Designing an antibody Fv against a Polaribacter carboxypeptidase regulatory-like domain-containing protein

The surface this antibody covers is mostly loops, with a few strand residues, and mixes aromatic rings with amide and charged side chains. It belongs to a carboxypeptidase regulatory-like domain-containing protein from Polaribacter.

Target sequence: MKSLKIIAILSFLFFLNRCEDNSNDKELIICTQNFVYGLAINLTEKTTANPINGNIIIVAKDGNYEETLENSDPNMSFYGAGERKGTYIVTVTADNYKTFVSEPIIVTADECHVTTEKRTFELELK

Starting design: VH: QVQLVQSGAEVKKPGASVKVSCKASGYTFTSTAIHWVRQAPGQGLEWMGRIIINLDDTKYAPRLQDRVTMTRDTSTSTVYMELSSLRSEDTAVYYCARFINSPYLKDYWGQGTTVTVSS VL: DVVMTQSPLSLPVTLGQPASISCKSSQSLVDSNGDTFLNWFQQRPGQSPRRLIYEASNRDSGVPDRFSGSGSGTDFTLKISRVEAEDVGVYYCMQMLRSPITFGQGTRLEIK

Structure prediction before any mutation:
């Protein structure tokens, strides 16, 4: 009889802790006001690991959704899927290189932002 | 070249509404957010809100939330900001802007649109 | 709202001399990942603003190296090592950790 009461008391304390864990005060996540890209794509030449120069076009496709990734500075990553989760196939075309097509890249999100999926693709010369 | 080109100056009476346009070119319009920032004469900058273009998702400054609406038209690469129930303190230059907290994209600002509210 | 407080509000500087602008936030601008959400903007007379510094200390592309940002948490500084005539204008700090996004009052830099 005493052991049953002890188990009940411990179970009650556990439930109280679980209730508090579900409060908005305990689980509130502060979301930044930034804009987060879901895709960050770097390119290198396969044999040299050098950066790719010249005309580069990177397209990300999720079913019927399609966008061209943006790069505003030399030697920076290409960015896209801004705040947009999805399953992306990325296609890279560049002067003098074979077309590269990625495996599916799954971009997920929490209640605030997407998680950036970083990739480095190695391009082969034609 | 990236450009954000805004509609022309407006003169309004108190109680009216104004709708300012911001046309984007030279970048992937749908994969960004556009902010609206205003500046009253001789004053600093006030953030009004932003729209995430791809998601058609808006967030507004709480002091303006009941009076401001931001929309976009992806077929024309244009964002709109409409401010209703105008007051004299709404007299300002209104800017659209693209900015983020990261190294990846340069900020760009429209040329500004002067809105004058006078009785 | 996160309050951003700049000092000084008026900053006359002799050409070629250094300038320093303080920005204090009412809350920490560092997120759980250690990233800082503080930007500096310059507005030249009659122009739209432009960003100089992102993430407290990183210079934007095309910004002269005489501009530098420093600080963490709630205390931030923009420095100009040698003021040039083209640096005349108003400088704003901005936070984008919390909604609403807020700016400091601005610091007017002038050549004396």
């Amino acid at each position: 009889m005493k052991s049953l009461k002890i188990i009940a008391i411990l179970s009650f304390l556990f439930f109280l802790n679980r209730c508090e864990d579900n409060s908005n005060d305990k689980e509130l996540i502060i979301c930044t006001q930034n804009f987060v890209y879901g895709l960050a794509i770097n390119l290198t030449e396969k044999t040299t690991a050098n950066p790719i120069n010249g005309n580069i076009i990177i397209v990300a496709k999720d079913g019927n959704y399609e966008e061209t990734l943006e790069n505003s500075d030399p030697n920076m990553s290409f960015y896209g899927a801004g705040e947009r989760k999805g399953t992306y196939i990325v296609t890279v075309t560049a002067d003098n290189y074979k077309t590269f097509v990625s495996e599916p890249i799954i971009v997920t999100a929490d209640e605030c932002h997407v998680t950036t999926e970083k990739r480095t693709f190695e391009l082969e010369l034609k | 070249q990236v450009q954000l080109v805004q509609s022309g100056a407006e003169v309004k009476k108190p109680g009216a509404s104004v709708k300012v346009s911001c046309k984007a070119s030279g970048y992937t319009f749908t994969s960004t957010a556009i902010h609206w920032v205003r500046q009253a004469p001789g004053q600093g900058l006030e953030w009004m809100g932003r729209i995430i273009i791809n998601l058609d998702d808006t967030k507004y400054a709480p002091r303006l939330q009941d009076r401001v609406t931001m929309t976009r038209d992806t077929s024309t690469s244009t964002v709109y900001m409409e401010l209703s129930s105008l007051r004299s303190e709404d007299t300002a230059v209104y800017y659209c802007a693209r900015f983020i907290n990261s190294p990846y994209l340069k900020d760009y600002w429209g040329q500004g649109t002067t809105v004058t509210v006078s009785s | 709202d996160v309050v951003m407080t700049q000092s000084p509000l008026s900053l006359p500087v002799t050409l070629g001399q250094p300038a320093s602008i303080s920005c204090k936030s009412s809350q920490s601008l560092v997120d759980s990942n250690g990233d800082t959400f503080l930007n500096w903007f310059q507005q030249r007379p009659g122009q739209s603003p432009r960003r100089l510094i992102y993430e407290a200390s990183n210079r934007d592309s095309g910004v002269p190296d005489r501009f530098s940002g420093s600080g963490s948490g709630t205390d931030f500084t923009l420095k100009i090592s040698r003021v040039e005539a083209e640096d005349v204008g108003v400088y704003y700090c901005m936070q984008m950790l919390r909604s609403p996004i807020t700016f400091g009052q601005g610091t007017r830099l002038e050549i004396k």

Antibody residues are marked HC (heavy chain) or LC (light chain) and numbered sequentially along each chain; unmarked residues are the target's. All structures and binding effects are computed predictions, and experiments might disagree.

Problem 1. In CDR-L3, LC L97 rests on T32 and LC R98 on I30. Would a mutant with LC L97V and LC R98L lose grip?

Solution. No, its predicted grip stays about the same, and neither substitution is kept. Valine only grazes the target, while leucine still meets I30, suggesting that this contact needs no positive charge.

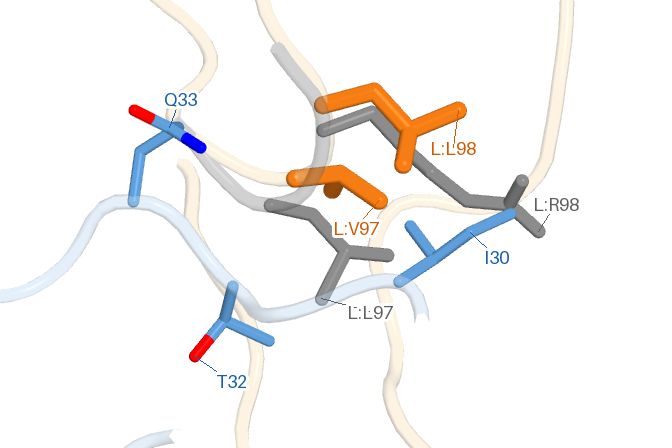
LC L97V and LC R98L near I30, T32 and Q33, with old side chains gray, new ones orange and target residues blue. Only one of the repeated predictions is pictured each time, with dashes for its possible hydrogen bonds; the text counts only contacts that most of the models share.

Problem 2. HC T28 hydrogen-bonds to the T68 backbone, and HC T32 brushes F35 and Y37. How would binding shift with HC T28R and HC T32D?

Solution. It is predicted to hardly shift, so the starting design stands. Arginine lies against T68 and bonds to E70 through its backbone, while aspartate bonds to Y37. Lost bonds to T68 and, from HC Y104, to S72 may offset these gains.

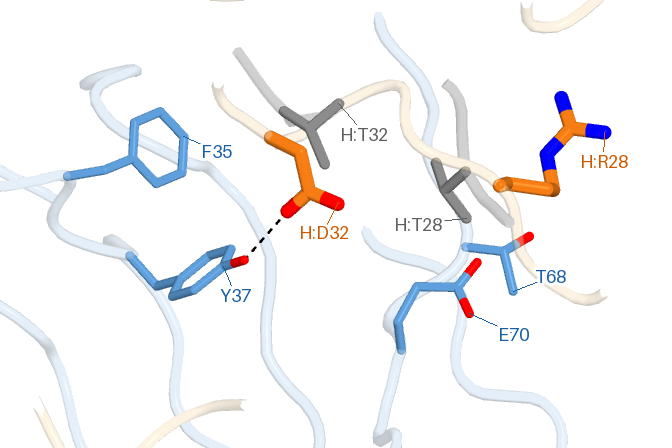
HC T28R and HC T32D beside F35, Y37, T68 and E70.

Problem 3. HC T30 has no stable contact, and LC F37 lies against T32 and N34. What is the predicted binding consequence of HC T30I with LC F37Q?

Solution. Improvement. Both substitutions are carried forward. Isoleucine reaches Y65 and E67, and glutamine hydrogen-bonds to N34. Added nonpolar packing, the pairing of two amides, or both could be responsible.

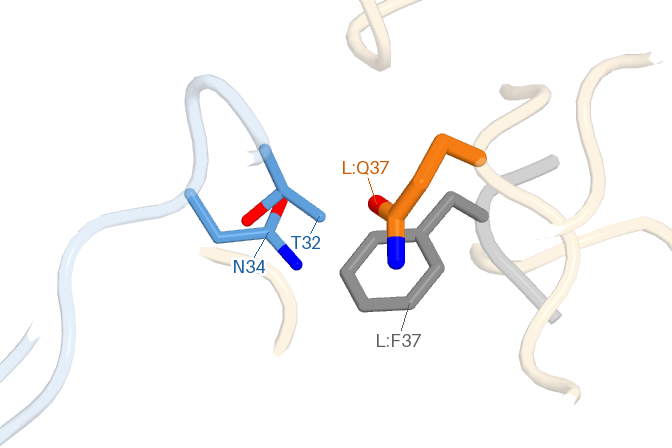
LC F37Q beside T32 and N34.

Problem 4. HC Y104 packs against Y79 and bonds to S72 through its backbone; LC Q37 bonds to N34. Would HC Y104S with LC Q37G loosen the grip?

Solution. Yes, the modelled grip is looser than in the best design so far, and the pair is dropped. Serine merely skims S72 and M76, and glycine makes no lasting contact. Both seem too small to reach the former partners well.

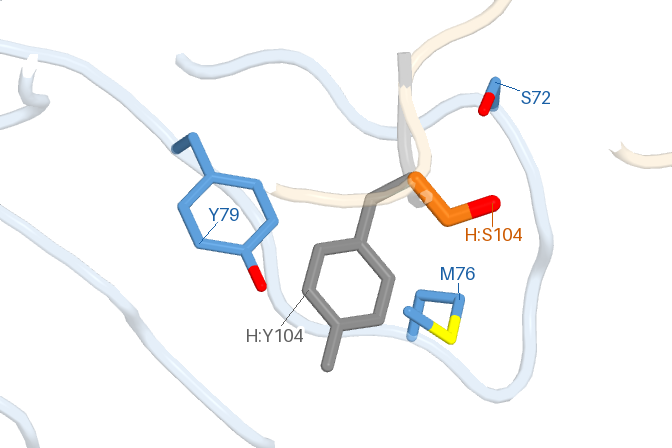
HC Y104S beside S72, M76 and Y79.

Problem 5. HC T32 lightly touches F35, Y37 and E70. How would binding respond to HC T32W?

Solution. It is predicted to weaken, so threonine stays. Tryptophan contacts all three plus Y79 and hydrogen-bonds to E70, but neighbouring HC S31 loses its bonds to the A81 and G82 backbones. So large a ring may displace the loop, costing more than it adds.

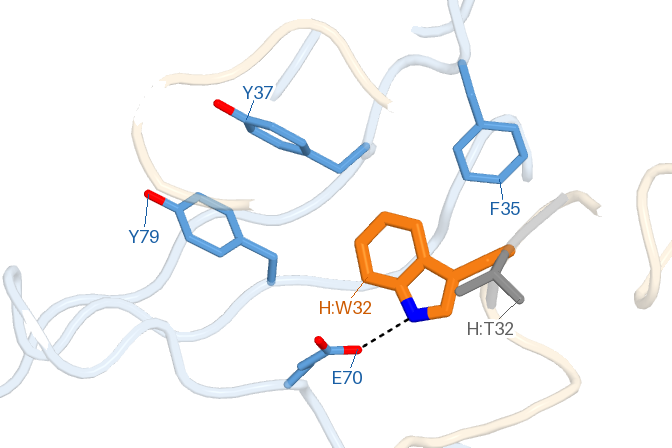
HC T32W among F35, Y37, E70 and Y79.

Problem 6. LC M96 rests against Q33, and their backbones share a hydrogen bond. Which word describes the predicted effect of LC M96L?

Solution. Improvement. Leucine is retained. It preserves the backbone bond and packs against N34 instead, while HC F99 gains contact with F35 and Y37. The branched side chain may seat this target loop better between the two chains.

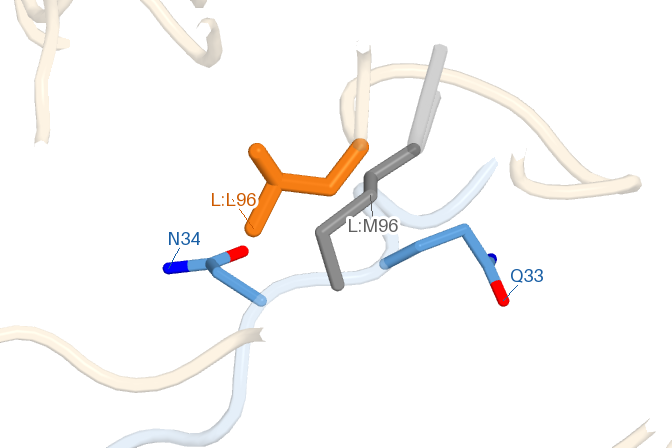
LC M96L beside Q33 and N34.

Problem 7. HC N54 bonds to the G82 backbone and touches R84; HC F99 lies against F35 and Y37. Would a mutant with HC N54H and HC F99Q lose grip?

Solution. No, its predicted grip tightens, making it the best design so far. Histidine keeps the old contacts and adds a bond to the E83 backbone. Glutamine stays on F35 and hydrogen-bonds to Y37. Either new polar link could explain the gain.

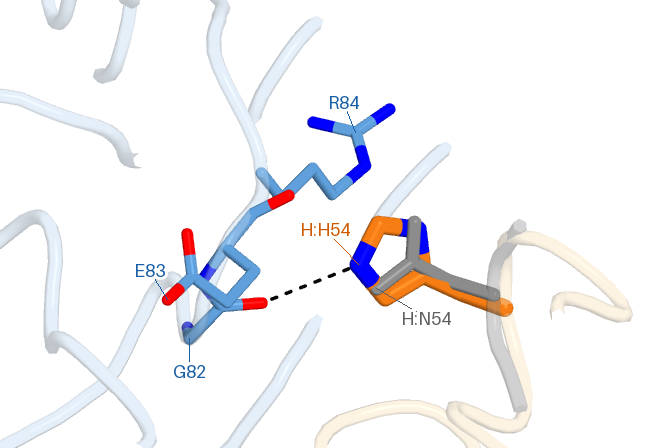
HC N54H beside G82, E83 and R84.

Problem 8. HC H54 holds the G82 and E83 backbones next to R84, and HC R98 forms a salt bridge with E70. How would binding shift with HC H54R and HC R98W?

Solution. It is predicted to weaken greatly, and both are discarded. Tryptophan gives up the salt bridge and only grazes Y37. The new arginine loses the G82 bond and brings positive charge close to R84. Both electrostatic changes plausibly hurt.

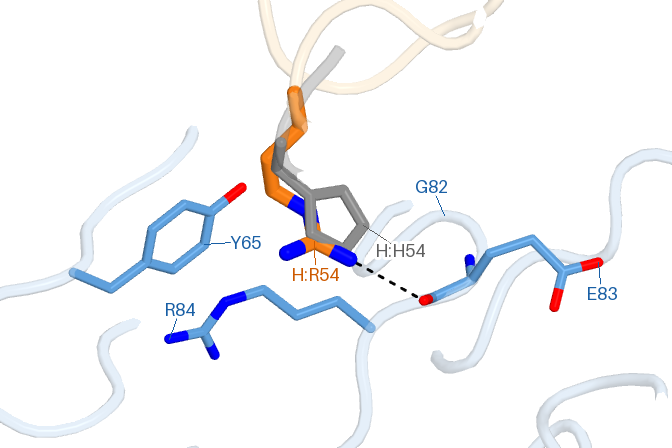
HC H54R near Y65, G82, E83 and R84.

Problem 9. HC R98 pairs with E70, and LC Q37 now rests against N34. Sum up the predicted effect of HC R98P with LC Q37S.

Solution. Decline. It is steep, and neither is kept. Proline and serine both lack steady target contacts. The missing salt bridge is again a likely cause, though proline may also distort the loop, and the lost N34 contact may matter.

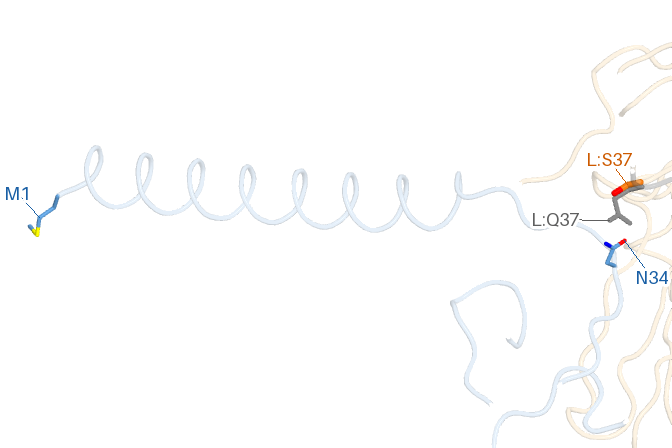
LC Q37S with M1 and N34.

Problem 10. HC T32 brushes F35, while HC L105 sits among Y37, E70, N71 and Y79. Would HC T32Y with HC L105M loosen the grip?

Solution. No, the computed grip is about the same, and the pair is left out. Tyrosine touches and hydrogen-bonds to E70; methionine keeps all of leucine's partners except N71. HC K106 loses its backbone bond to S72, so gains and losses may cancel.

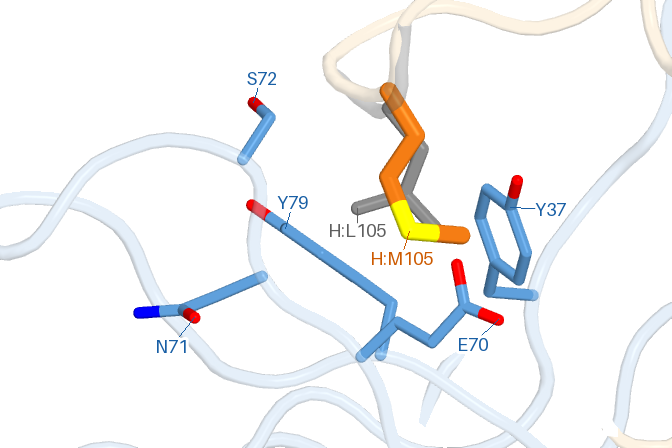
HC L105M among Y37, E70, N71, S72 and Y79.

Problem 11. LC S99 lies against Q33. How would binding change with LC S99D?

Solution. No real shift is predicted, so serine remains. Aspartate touches Q33 too, and the site appears to tolerate a negative charge without benefiting.

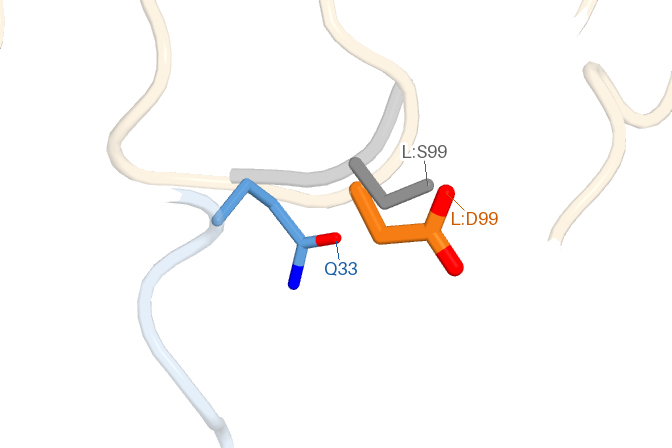
LC S99D beside Q33.

Problem 12. HC Y27 scarcely reaches E70, and LC R98 leans on I30. What binding consequence is expected from HC Y27F with LC R98S?

Solution. None. Neither is adopted. Phenylalanine still skims E70, while serine leaves I30 and just brushes Q33. The tyrosine hydroxyl and the I30 contact both look dispensable.

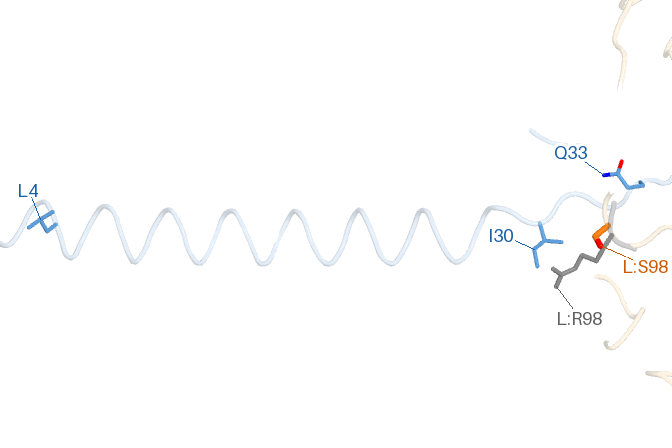
LC R98S with L4, I30 and Q33.

Problem 13. HC R98 makes its salt bridge with E70, and the HC K106 backbone bonds to S72. Would a mutant with HC R98Y and HC K106L lose grip?

Solution. Yes, its predicted grip loosens sharply, and it is set aside. Tyrosine finds no stable partner, leucine hardly meets S72, and the antibody shifts on the target. Every mutant lacking HC R98 fares far worse, which points to the salt bridge as an anchor, although each carries a second substitution.

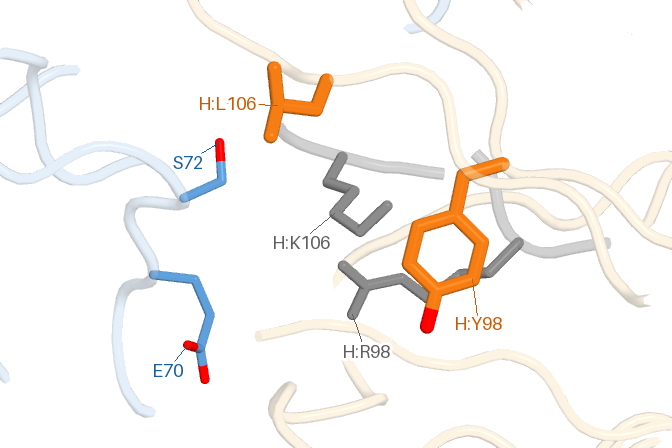
HC K106L and HC R98Y with E70 and S72.

Problem 14. HC N101 bonds to the Q33 backbone, touches N34 and pairs backbone to backbone with F35; LC S99 touches Q33. How would binding shift with HC N101D and LC S99A?

Solution. It is expected to stay about level, so the best design so far stands. Aspartate loses the Q33 and N34 contacts but keeps the F35 backbone bond and packs against that residue; alanine still meets Q33. Aspartate's resemblance to asparagine probably preserves the loop's fit.

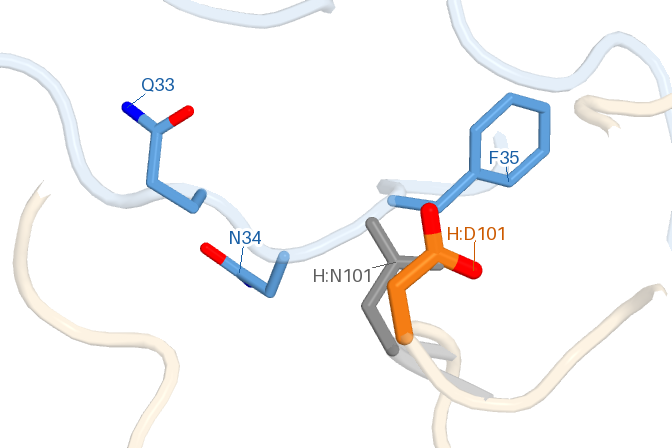
HC N101D beside Q33, N34 and F35.

Problem 15. HC N101 engages Q33, N34 and F35, and LC S99 rests on Q33. Which word describes the predicted effect of HC N101M with LC S99D?

Solution. Decline. The pair is not kept. Aspartate hydrogen-bonds to Q33, but methionine only grazes its three neighbours and loses the bonds to their backbone. Since LC S99D alone changes little, the likelier cause is methionine, long and nonpolar where a compact polar residue fits.

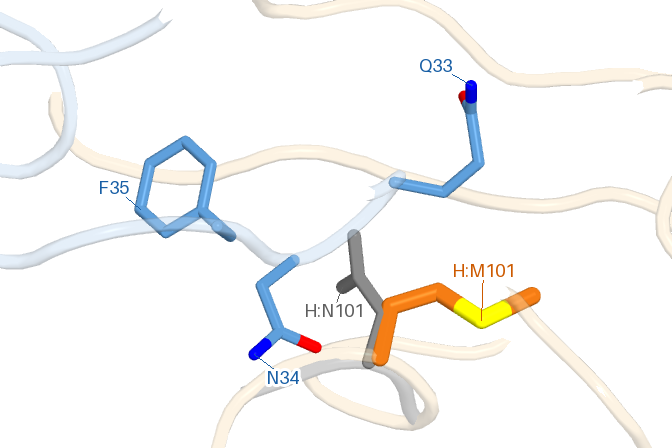
HC N101M beside Q33, N34 and F35.

The best design overall is the mutant from Problem 7, combining HC T30I, HC N54H, HC F99Q, LC F37Q and LC M96L. It is predicted to bind far better than the start, with a confidently modelled interface.

Final design: VH: QVQLVQSGAEVKKPGASVKVSCKASGYTFISTAIHWVRQAPGQGLEWMGRIIIHLDDTKYAPRLQDRVTMTRDTSTSTVYMELSSLRSEDTAVYYCARQINSPYLKDYWGQGTTVTVSS VL: DVVMTQSPLSLPVTLGQPASISCKSSQSLVDSNGDTQLNWFQQRPGQSPRRLIYEASNRDSGVPDRFSGSGSGTDFTLKISRVEAEDVGVYYCMQLLRSPITFGQGTRLEIK

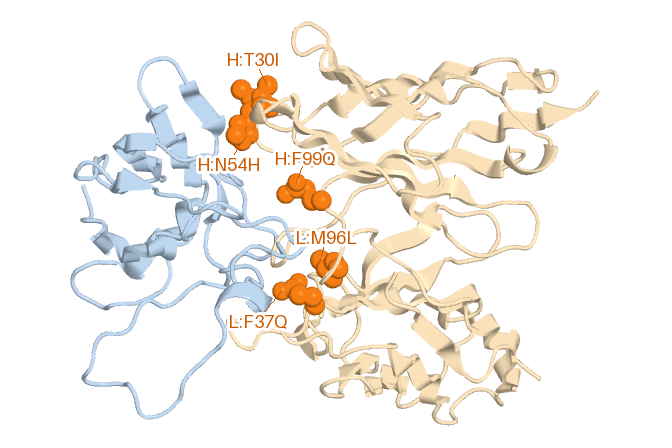
The final complex, with the target pale blue, the antibody pale orange and side chains that differ from the start as orange spheres.

The predictions favor an interface centred on CDR-H3: arginine at HC 98 opposite E70, a compact polar residue at HC 101 along the Q33 to F35 backbone, and substantial side chains at HC 104 and HC 105 against Y37 and Y79. Leucine suits LC 96, beside N34. They also favor isoleucine at HC 30 against Y65, histidine at HC 54 by the G82 and E83 backbones, and glutamines at HC 99 and LC 37 facing Y37 and N34, though these arrive in pairs and share the credit.

LC 97 to LC 99 tolerate the substitutions tried, with little predicted gain. The predictions argue against replacing HC R98, placing tryptophan at HC 32 or methionine at HC 101, and, less certainly, putting positive charge beside R84 or shrinking HC Y104 and LC Q37.